# Editing a minibinder against an Actinomycetota thioesterase domain-containing protein

Target sequence: MTDTHGPDRTTDPTAPAPAATGGPDAPRHAYEAMGLRTAGTLIERMGIELDEVGADRVTARMPVAGNTQPAGLLHGGASVVLAETLGSIAAQLHGGPGRAAVGIEVNATHHRGVRDGWVHGEAVAVHRGRTTASYEIVVSDDEGRRVCTARLTCMILSLD

Starting binder sequence: DKLAKKAHKEVKEFYKEATKIVKENPDDPDLKVKAVVKVTEGDETVTIKLTLDANGDLSMKFNYSRN

Backbone model:
């Protein structure tokens, strides 16, 4: 049952529900609730699991396993894919129906290697304009240590 | 598959109804319309915390469980 009247509706915060974010179908449900299919995509191959999604902020996690470079550390490019994914989702929500967000620039600085566990990405809006949106993405390890700092710029294009 | 279709339908319905409320209250720049949608199929449940703000910005937080 949903309650859409007034701003006084308080839902119990489920902070924490870490078991729910790790379920085998959790990544698919989040993307599909937004109308996005992930089968056969890089998102599926890399195991990116969304948590919070909005035009100002998107969070997700990605496993290190399966995303390593030959020395056994998280591939720096995998962090960039995570950053691009989070920023693009946020920019698409900023653009709204009838518009598409297209990434035009991404940069990244890698600070720390990670051998196992998960990395956690947080994209936060730096600028939300009519024709451009920019996001800063921080990727952290399971202990909250900074792994990567990135910025993504998207153009917001009309689909007509 | 069935769970995801139910969730997507609920998000679309929330967005439609919440947008009406925001448009009907143009003088409240701090307005937030919130809902919790809980969708179950078999032993799986997806809970989505939805917010639409006065600017028309939708945000979602996902929680998944299995019993």

The target is a thioesterase domain-containing protein from Actinomycetota, possibly just one domain of it. The site combines a target helix carrying His29, Glu32, Ala33 and Met34 with a target strand running from Asp51 to Gly54. Our 67-residue minibinder rests its first helix against that helix, while its third strand forms backbone hydrogen bonds with that strand.

All structures and binding outcomes here are computed predictions, not assay results. Each design makes replacements in the best binder so far, called the reference, which begins as the starting sequence.

## p.His8Arg and p.Ser59Asn

His8, on the binder's first helix, lies against target Ala33 and Gly35, while Ser59, on its third strand, grazes target Val53 and Gly54. The predicted verdict on p.His8Arg with p.Ser59Asn is inconsequential, so the reference stays.

The binder repositions, with Arg8 touching target Ala33 and hydrogen-bonding to the backbone of target Glu32. Binder Asn59 hydrogen-bonds to target Glu52. These bonds may do little more than replace bonds to water.

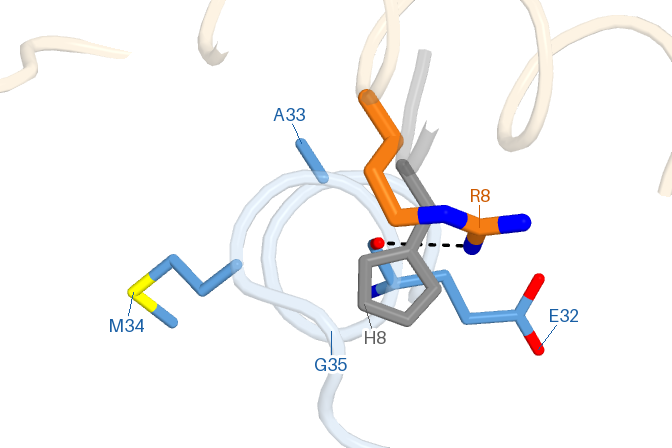
The p.His8Arg replacement, with the old side chain in gray, the new one in orange, and target Glu32, Ala33, Met34 and Gly35 in blue. These views use one predicted model apiece and draw its polar contacts as dashes; the text counts only contacts that most of the models share.

## p.Asp57Ala

Binder Asp57, on the third strand, forms a salt bridge with target Arg128 but also sits near the negative charge of target Asp56. Following p.Asp57Ala, the complex is predicted to be less stable, and aspartate is kept.

This design cannot be placed reliably on the target, so its contacts are unknown. Plausibly, the attraction to Arg128 is worth more than relief from the repulsion.

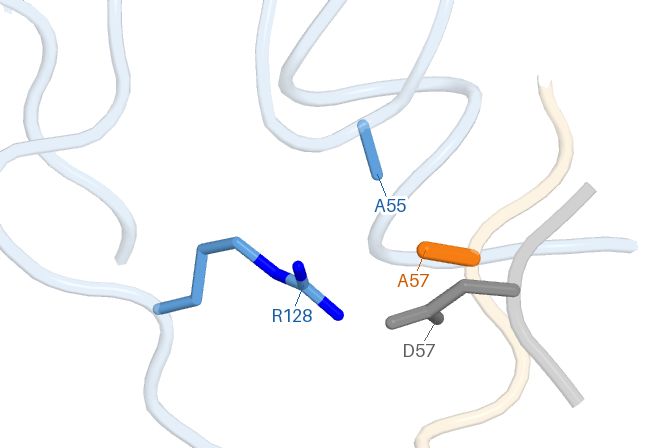
The p.Asp57Ala replacement beside target Ala55 and Arg128.

## p.Ala35Glu

Ala35, on the binder's first strand, only brushes target Asp3. According to the structural model, p.Ala35Glu leaves binding about the same, and it is not adopted.

The binder moves, and its new glutamate finds no lasting partner. The charge probably just sits in water.

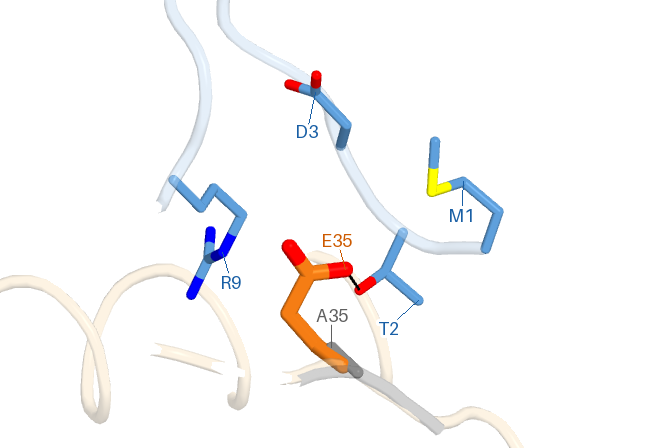
The p.Ala35Glu replacement with target Met1, Thr2, Asp3 and Arg9, the old binder overlaid on the new pose.

## p.Leu50Met

Leu50, on the binder's second strand, has no consistent contact with the target. The computed verdict on p.Leu50Met is beneficial, and this design becomes the reference.

Met50 does not engage the target either. Elsewhere, binder Val11 now meets target Ala33, and binder Asp1 no longer sits close to the like charge of target Glu32. Flexible, unbranched methionine may adjust the binder's internal packing, and with it the presentation of the first helix.

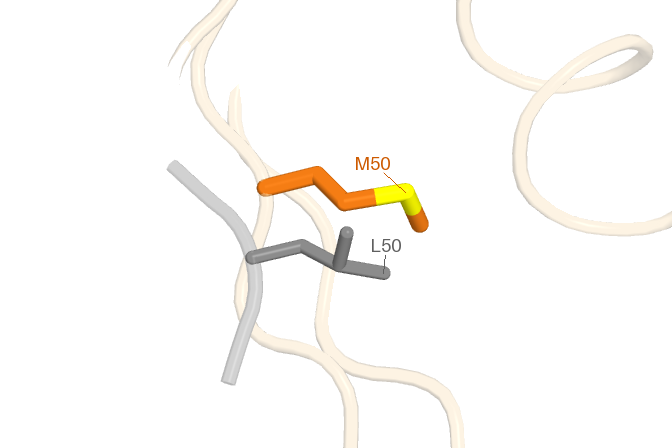
The p.Leu50Met replacement, with no target residue near enough to draw.

## p.Ala4Gly

Ala4, early in the binder's first helix, presses against target Glu32. Following p.Ala4Gly, the modelled complex is far more stable, making this the new reference.

Gly4 only skims target His29, Glu32 and Ala33, and the binder settles differently, even bringing its Asp1 back near target Glu32. Glycine usually costs helix stability, so a likely explanation is steric: losing the methyl group may let the two helices fit together more comfortably.

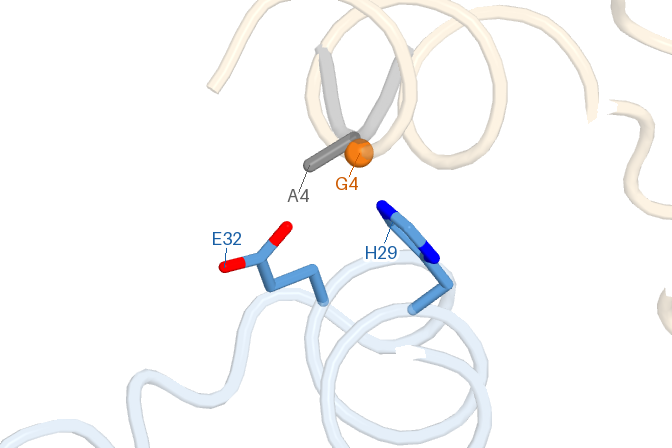
The p.Ala4Gly replacement with target His29 and Glu32, the old binder overlaid on the new pose.

## p.Met60Leu

Met60, on the binder's third strand, nestles against target Met34 and Val53 and shares a backbone hydrogen bond with the latter. In the structural model, p.Met60Leu decreases binding, so methionine stays.

Leucine keeps the same partners and hydrogen bond in an altered pose, so the contacts alone do not explain the loss. Its branched shape may fit this hydrophobic patch less well.

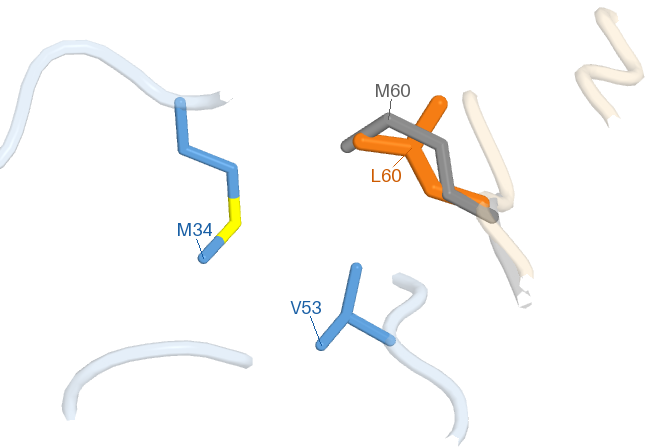
The p.Met60Leu replacement beside target Met34 and Val53.

## p.Asp1Ser and p.Ser59Thr

In the current reference, binder Asp1 forms a salt bridge with target Arg28 while lying near negative target Glu32. Binder Ser59 lightly touches target Val53 and Gly54. Together, p.Asp1Ser and p.Ser59Thr are predicted to be beneficial, and both enter the reference.

In the adjusted pose, Ser1 hydrogen-bonds to target Glu32 through backbone and side chain, Thr59 leans on target Glu52, and binder His8 reaches target Met34. Removing charge repulsion could help, as could threonine's preference for strands, but neither replacement can be credited separately.

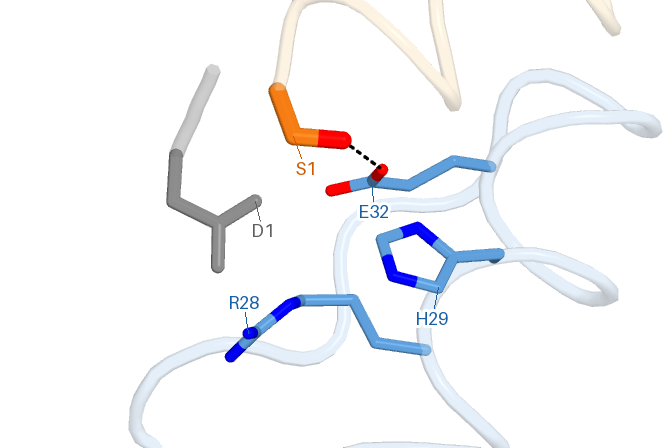
The p.Asp1Ser replacement near target Arg28, His29 and Glu32.

## p.Lys12Met

Lys12, on the binder's first helix, has no regular target partner. Following p.Lys12Met, the complex is predicted to be about equally stable, and the reference stands.

Met12 also stays clear of the target. As the binder moves, its His8 trades contact with target Met34 for hydrogen bonds to the backbone of target Ala33 and Gly35, perhaps an even exchange.

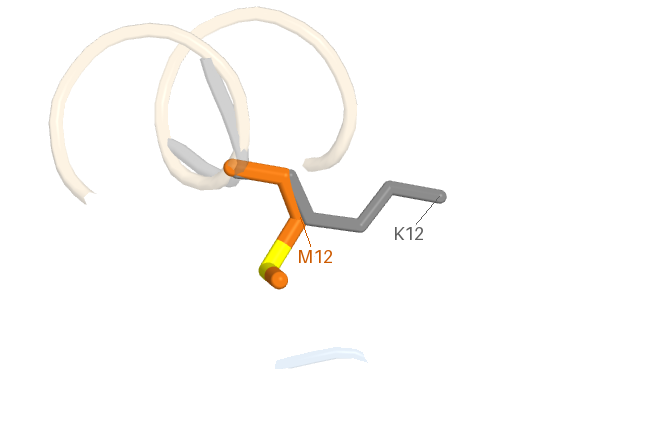
The p.Lys12Met replacement, with the old binder overlaid on the new pose and no target residue within drawing range.

## p.Glu41Val

Glu41, on the binder's first strand, makes no sustained target contact. The model has p.Glu41Val leaving binding essentially unaffected, so it is set aside.

The pose changes, but valine finds no partner either. Neither the charge nor valine's liking for strands seems to matter much here.

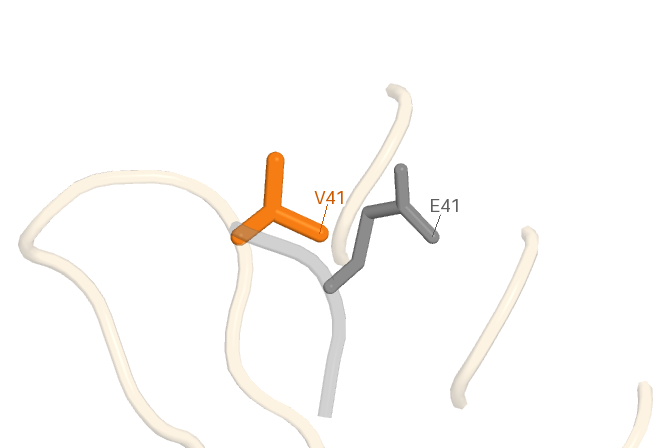
The p.Glu41Val replacement, with the target too distant to draw.

## p.Lys6Arg

Lys6 belongs to the binder's first helix but does not engage the target. The predicted effect of p.Lys6Arg is inconsequential, and lysine remains.

Despite some movement of the binder, Arg6 gains no lasting contact. One long, positive side chain probably serves as well as another here.

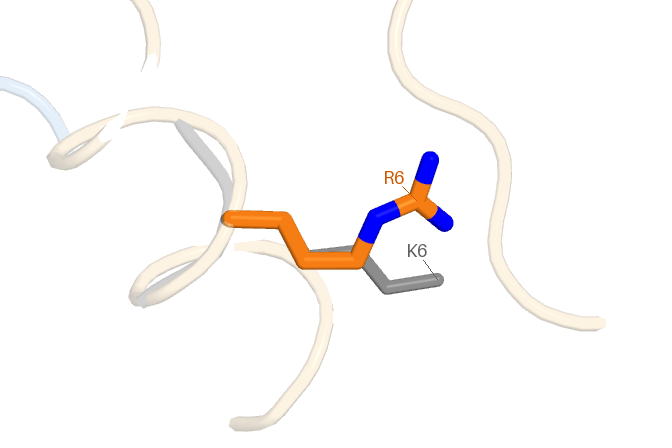
The p.Lys6Arg replacement, with no target residue close enough to show.

## p.Tyr64Leu

Tyr64, on the binder's third strand, rests against target Ala26 and His29 and shares a backbone hydrogen bond with target Thr21. Following p.Tyr64Leu, the computed complex is about as stable as before, so the reference keeps tyrosine.

In the new pose, Leu64 retains only the Ala26 contact. This suggests that the aromatic ring and the bond to Thr21 are dispensable.

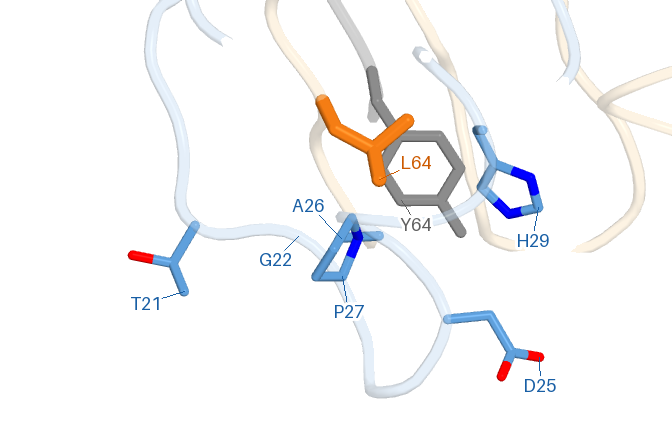
The p.Tyr64Leu replacement among target Thr21, Gly22, Asp25, Ala26, Pro27 and His29.

## p.Val11Phe

Val11, on the binder's first helix, sits against target Ala33. According to the structural model, p.Val11Phe decreases binding, and valine is retained.

Though larger, Phe11 hardly meets Ala33. The binder shifts, and its His8 leaves target Met34 and bonds to the backbone of target Ala33 and Gly35. That exchange also accompanies the neutral p.Lys12Met, so an awkward fit of the ring is the likelier cause.

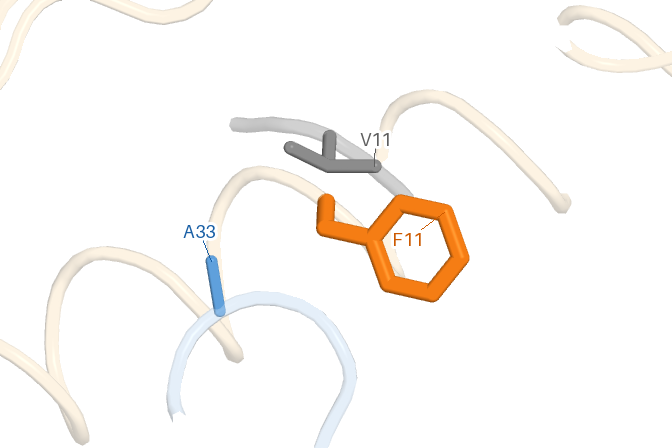
The p.Val11Phe replacement beside target Ala33.

## p.Val37Ser

Val37, on the binder's first strand, has no persistent target contact. The modelled verdict on p.Val37Ser is inconsequential, leaving the reference unchanged.

The binder sits differently, but serine picks up no steady partner. As with binder positions 35 and 41, this strand appears to contribute little directly.

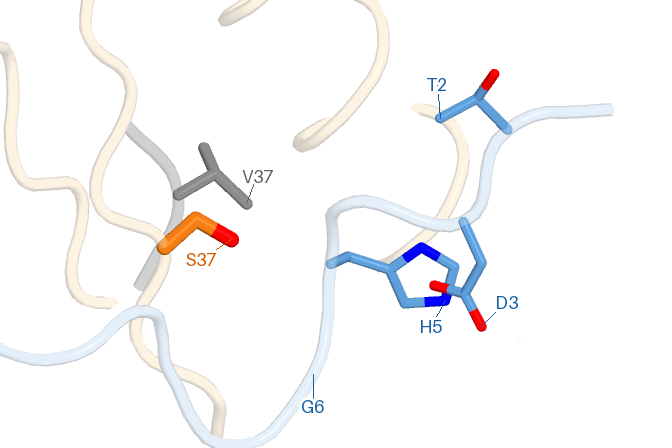
The p.Val37Ser replacement with target Thr2, Asp3, His5 and Gly6.

## p.Lys9Arg

Lys9, on the binder's first helix, lacks a stable target partner. Following p.Lys9Arg, the predicted stability of the complex is much the same, and the replacement is not kept.

Arg9 also stays out of the interface, so its extra hydrogen-bonding capacity presumably goes unused by the target.

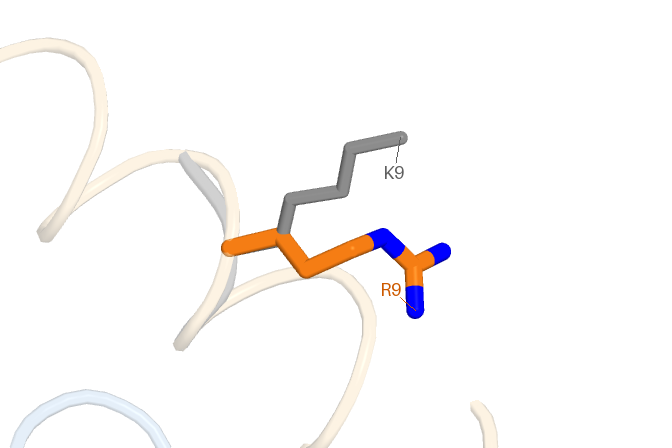
The p.Lys9Arg replacement, with the old binder overlaid on the new pose and no target residue near enough to draw.

## p.Lys61Tyr

Lys61, on the binder's third strand, forms a salt bridge with target Asp51. In the structural model, p.Lys61Tyr greatly decreases binding, so lysine stays.

The binder repositions, and Tyr61 lies against target Glu52 and hydrogen-bonds to it. A neutral ring apparently cannot substitute for a positive charge opposite this acidic stretch.

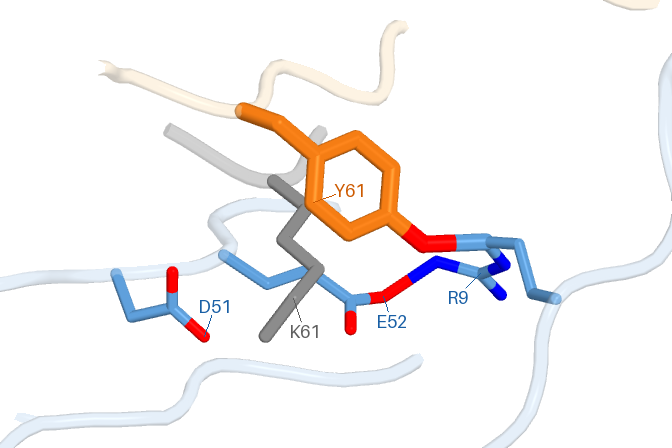
The p.Lys61Tyr replacement near target Arg9, Asp51 and Glu52.

## p.Ser1Leu

Ser1, at the binder's amino terminus, hydrogen-bonds to target Glu32. The computed effect of p.Ser1Leu is inconsequential, and serine remains.

Leu1 has no lasting target contact in the resulting pose, so serine's hydrogen bonds seem optional. The earlier paired gain may owe more to removing aspartate, adding Thr59, or both.

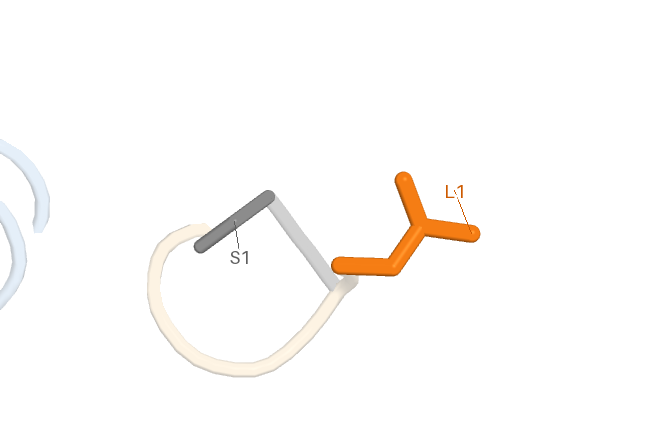
The p.Ser1Leu replacement, with the old binder overlaid on the new pose and the target too distant to show.

## p.Ala35Gln and p.Met60Trp

Binder Ala35 now has no regular target contact, while binder Met60 lies against target Met34 and Val53. Following p.Ala35Gln and p.Met60Trp, the complex is predicted to be far less stable, and neither is adopted.

Gln35 finds no partner. Trp60 keeps methionine's contacts and adds target Leu93, but the binder moves and its Lys61 loses the salt bridge to target Asp51. Since position 35 tolerates glutamate in an earlier design, tryptophan's bulk is the likelier cause, though it is not tested alone.

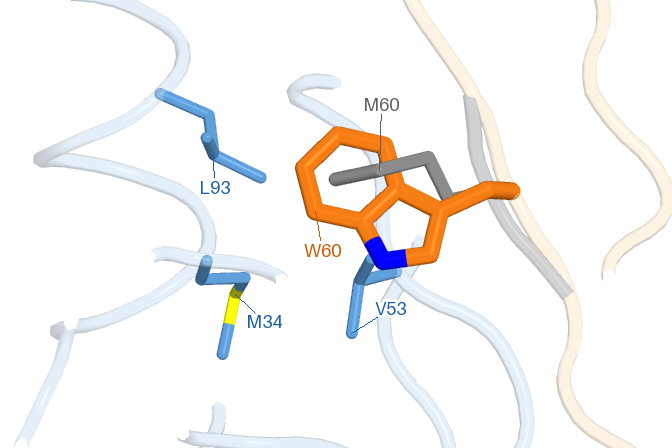
The p.Met60Trp replacement with target Met34, Val53 and Leu93.

## p.Gly4Ala and p.Leu58Ala

Binder Gly4 skims target His29, Glu32 and Ala33, while Leu58, on the binder's third strand, brushes target Val53, Gly54 and Ala55. According to the model, p.Gly4Ala with p.Leu58Ala sharply decreases binding, so the reference holds.

Ala58 keeps the same light contacts, and Ala4 again presses on target Glu32. The binder shifts: Ser1 loses a hydrogen bond to target Glu32, and His8 swaps target Met34 for a bond to the backbone of target Ala33. This fits the earlier preference for glycine, although trimming Leu58 could also contribute.

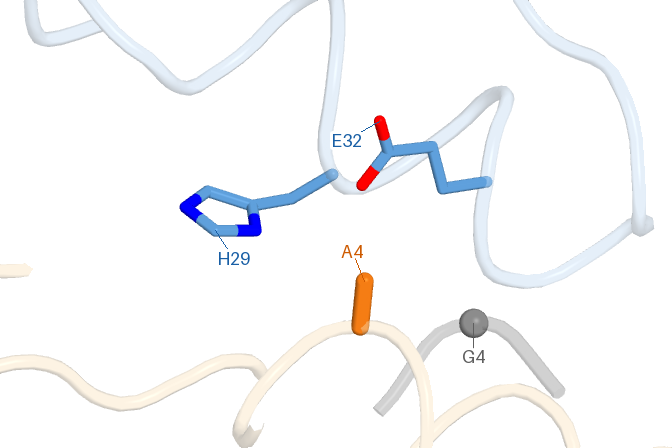
The p.Gly4Ala replacement beside target His29 and Glu32.

## What this target wants from a binder

The best design carries p.Asp1Ser, p.Ala4Gly, p.Leu50Met and p.Ser59Thr. It is predicted to bind far better than the start, and its interface is modelled with confidence.

Final binder sequence: SKLGKKAHKEVKEFYKEATKIVKENPDDPDLKVKAVVKVTEGDETVTIKMTLDANGDLTMKFNYSRN

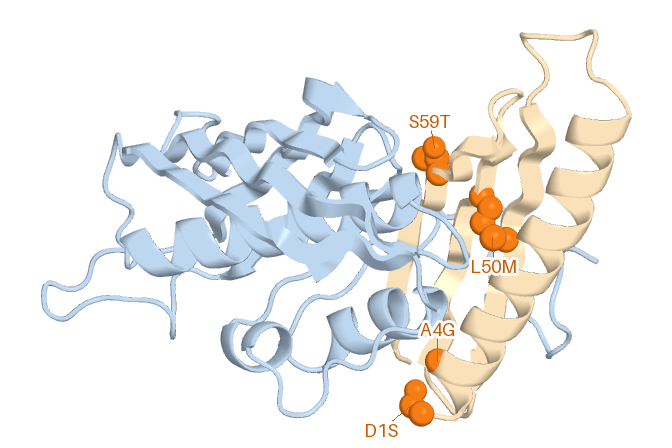
The whole final complex, with the target in pale blue, the binder in pale orange, and side chains that differ from the start as orange spheres.

The predictions favor a binder strand that pairs with target Val53 and Asp51 through the backbones of Met60 and Phe62. Along it, they favor positive Lys61 opposite target Asp51, negative Asp57 opposite target Arg128, and flexible, hydrophobic Met60 against target Met34 and Val53.

On the binder's helix, they favor little bulk facing the target: glycine at position 4 and valine over phenylalanine at 11. Methionine is preferred at binder position 50, probably for indirect reasons. Ser1 and Thr59 help as a pair, though leucine serves about equally at position 1.

The predictions argue against removing the salt bridge at binder position 57 or 61, crowding the helix, or putting leucine or, probably, tryptophan at 60. The replacements tried singly at binder positions 6, 9, 12, 35, 37, 41 and 64 change little. At this site, a comfortable fit and matched charges appear to matter more than added contacts.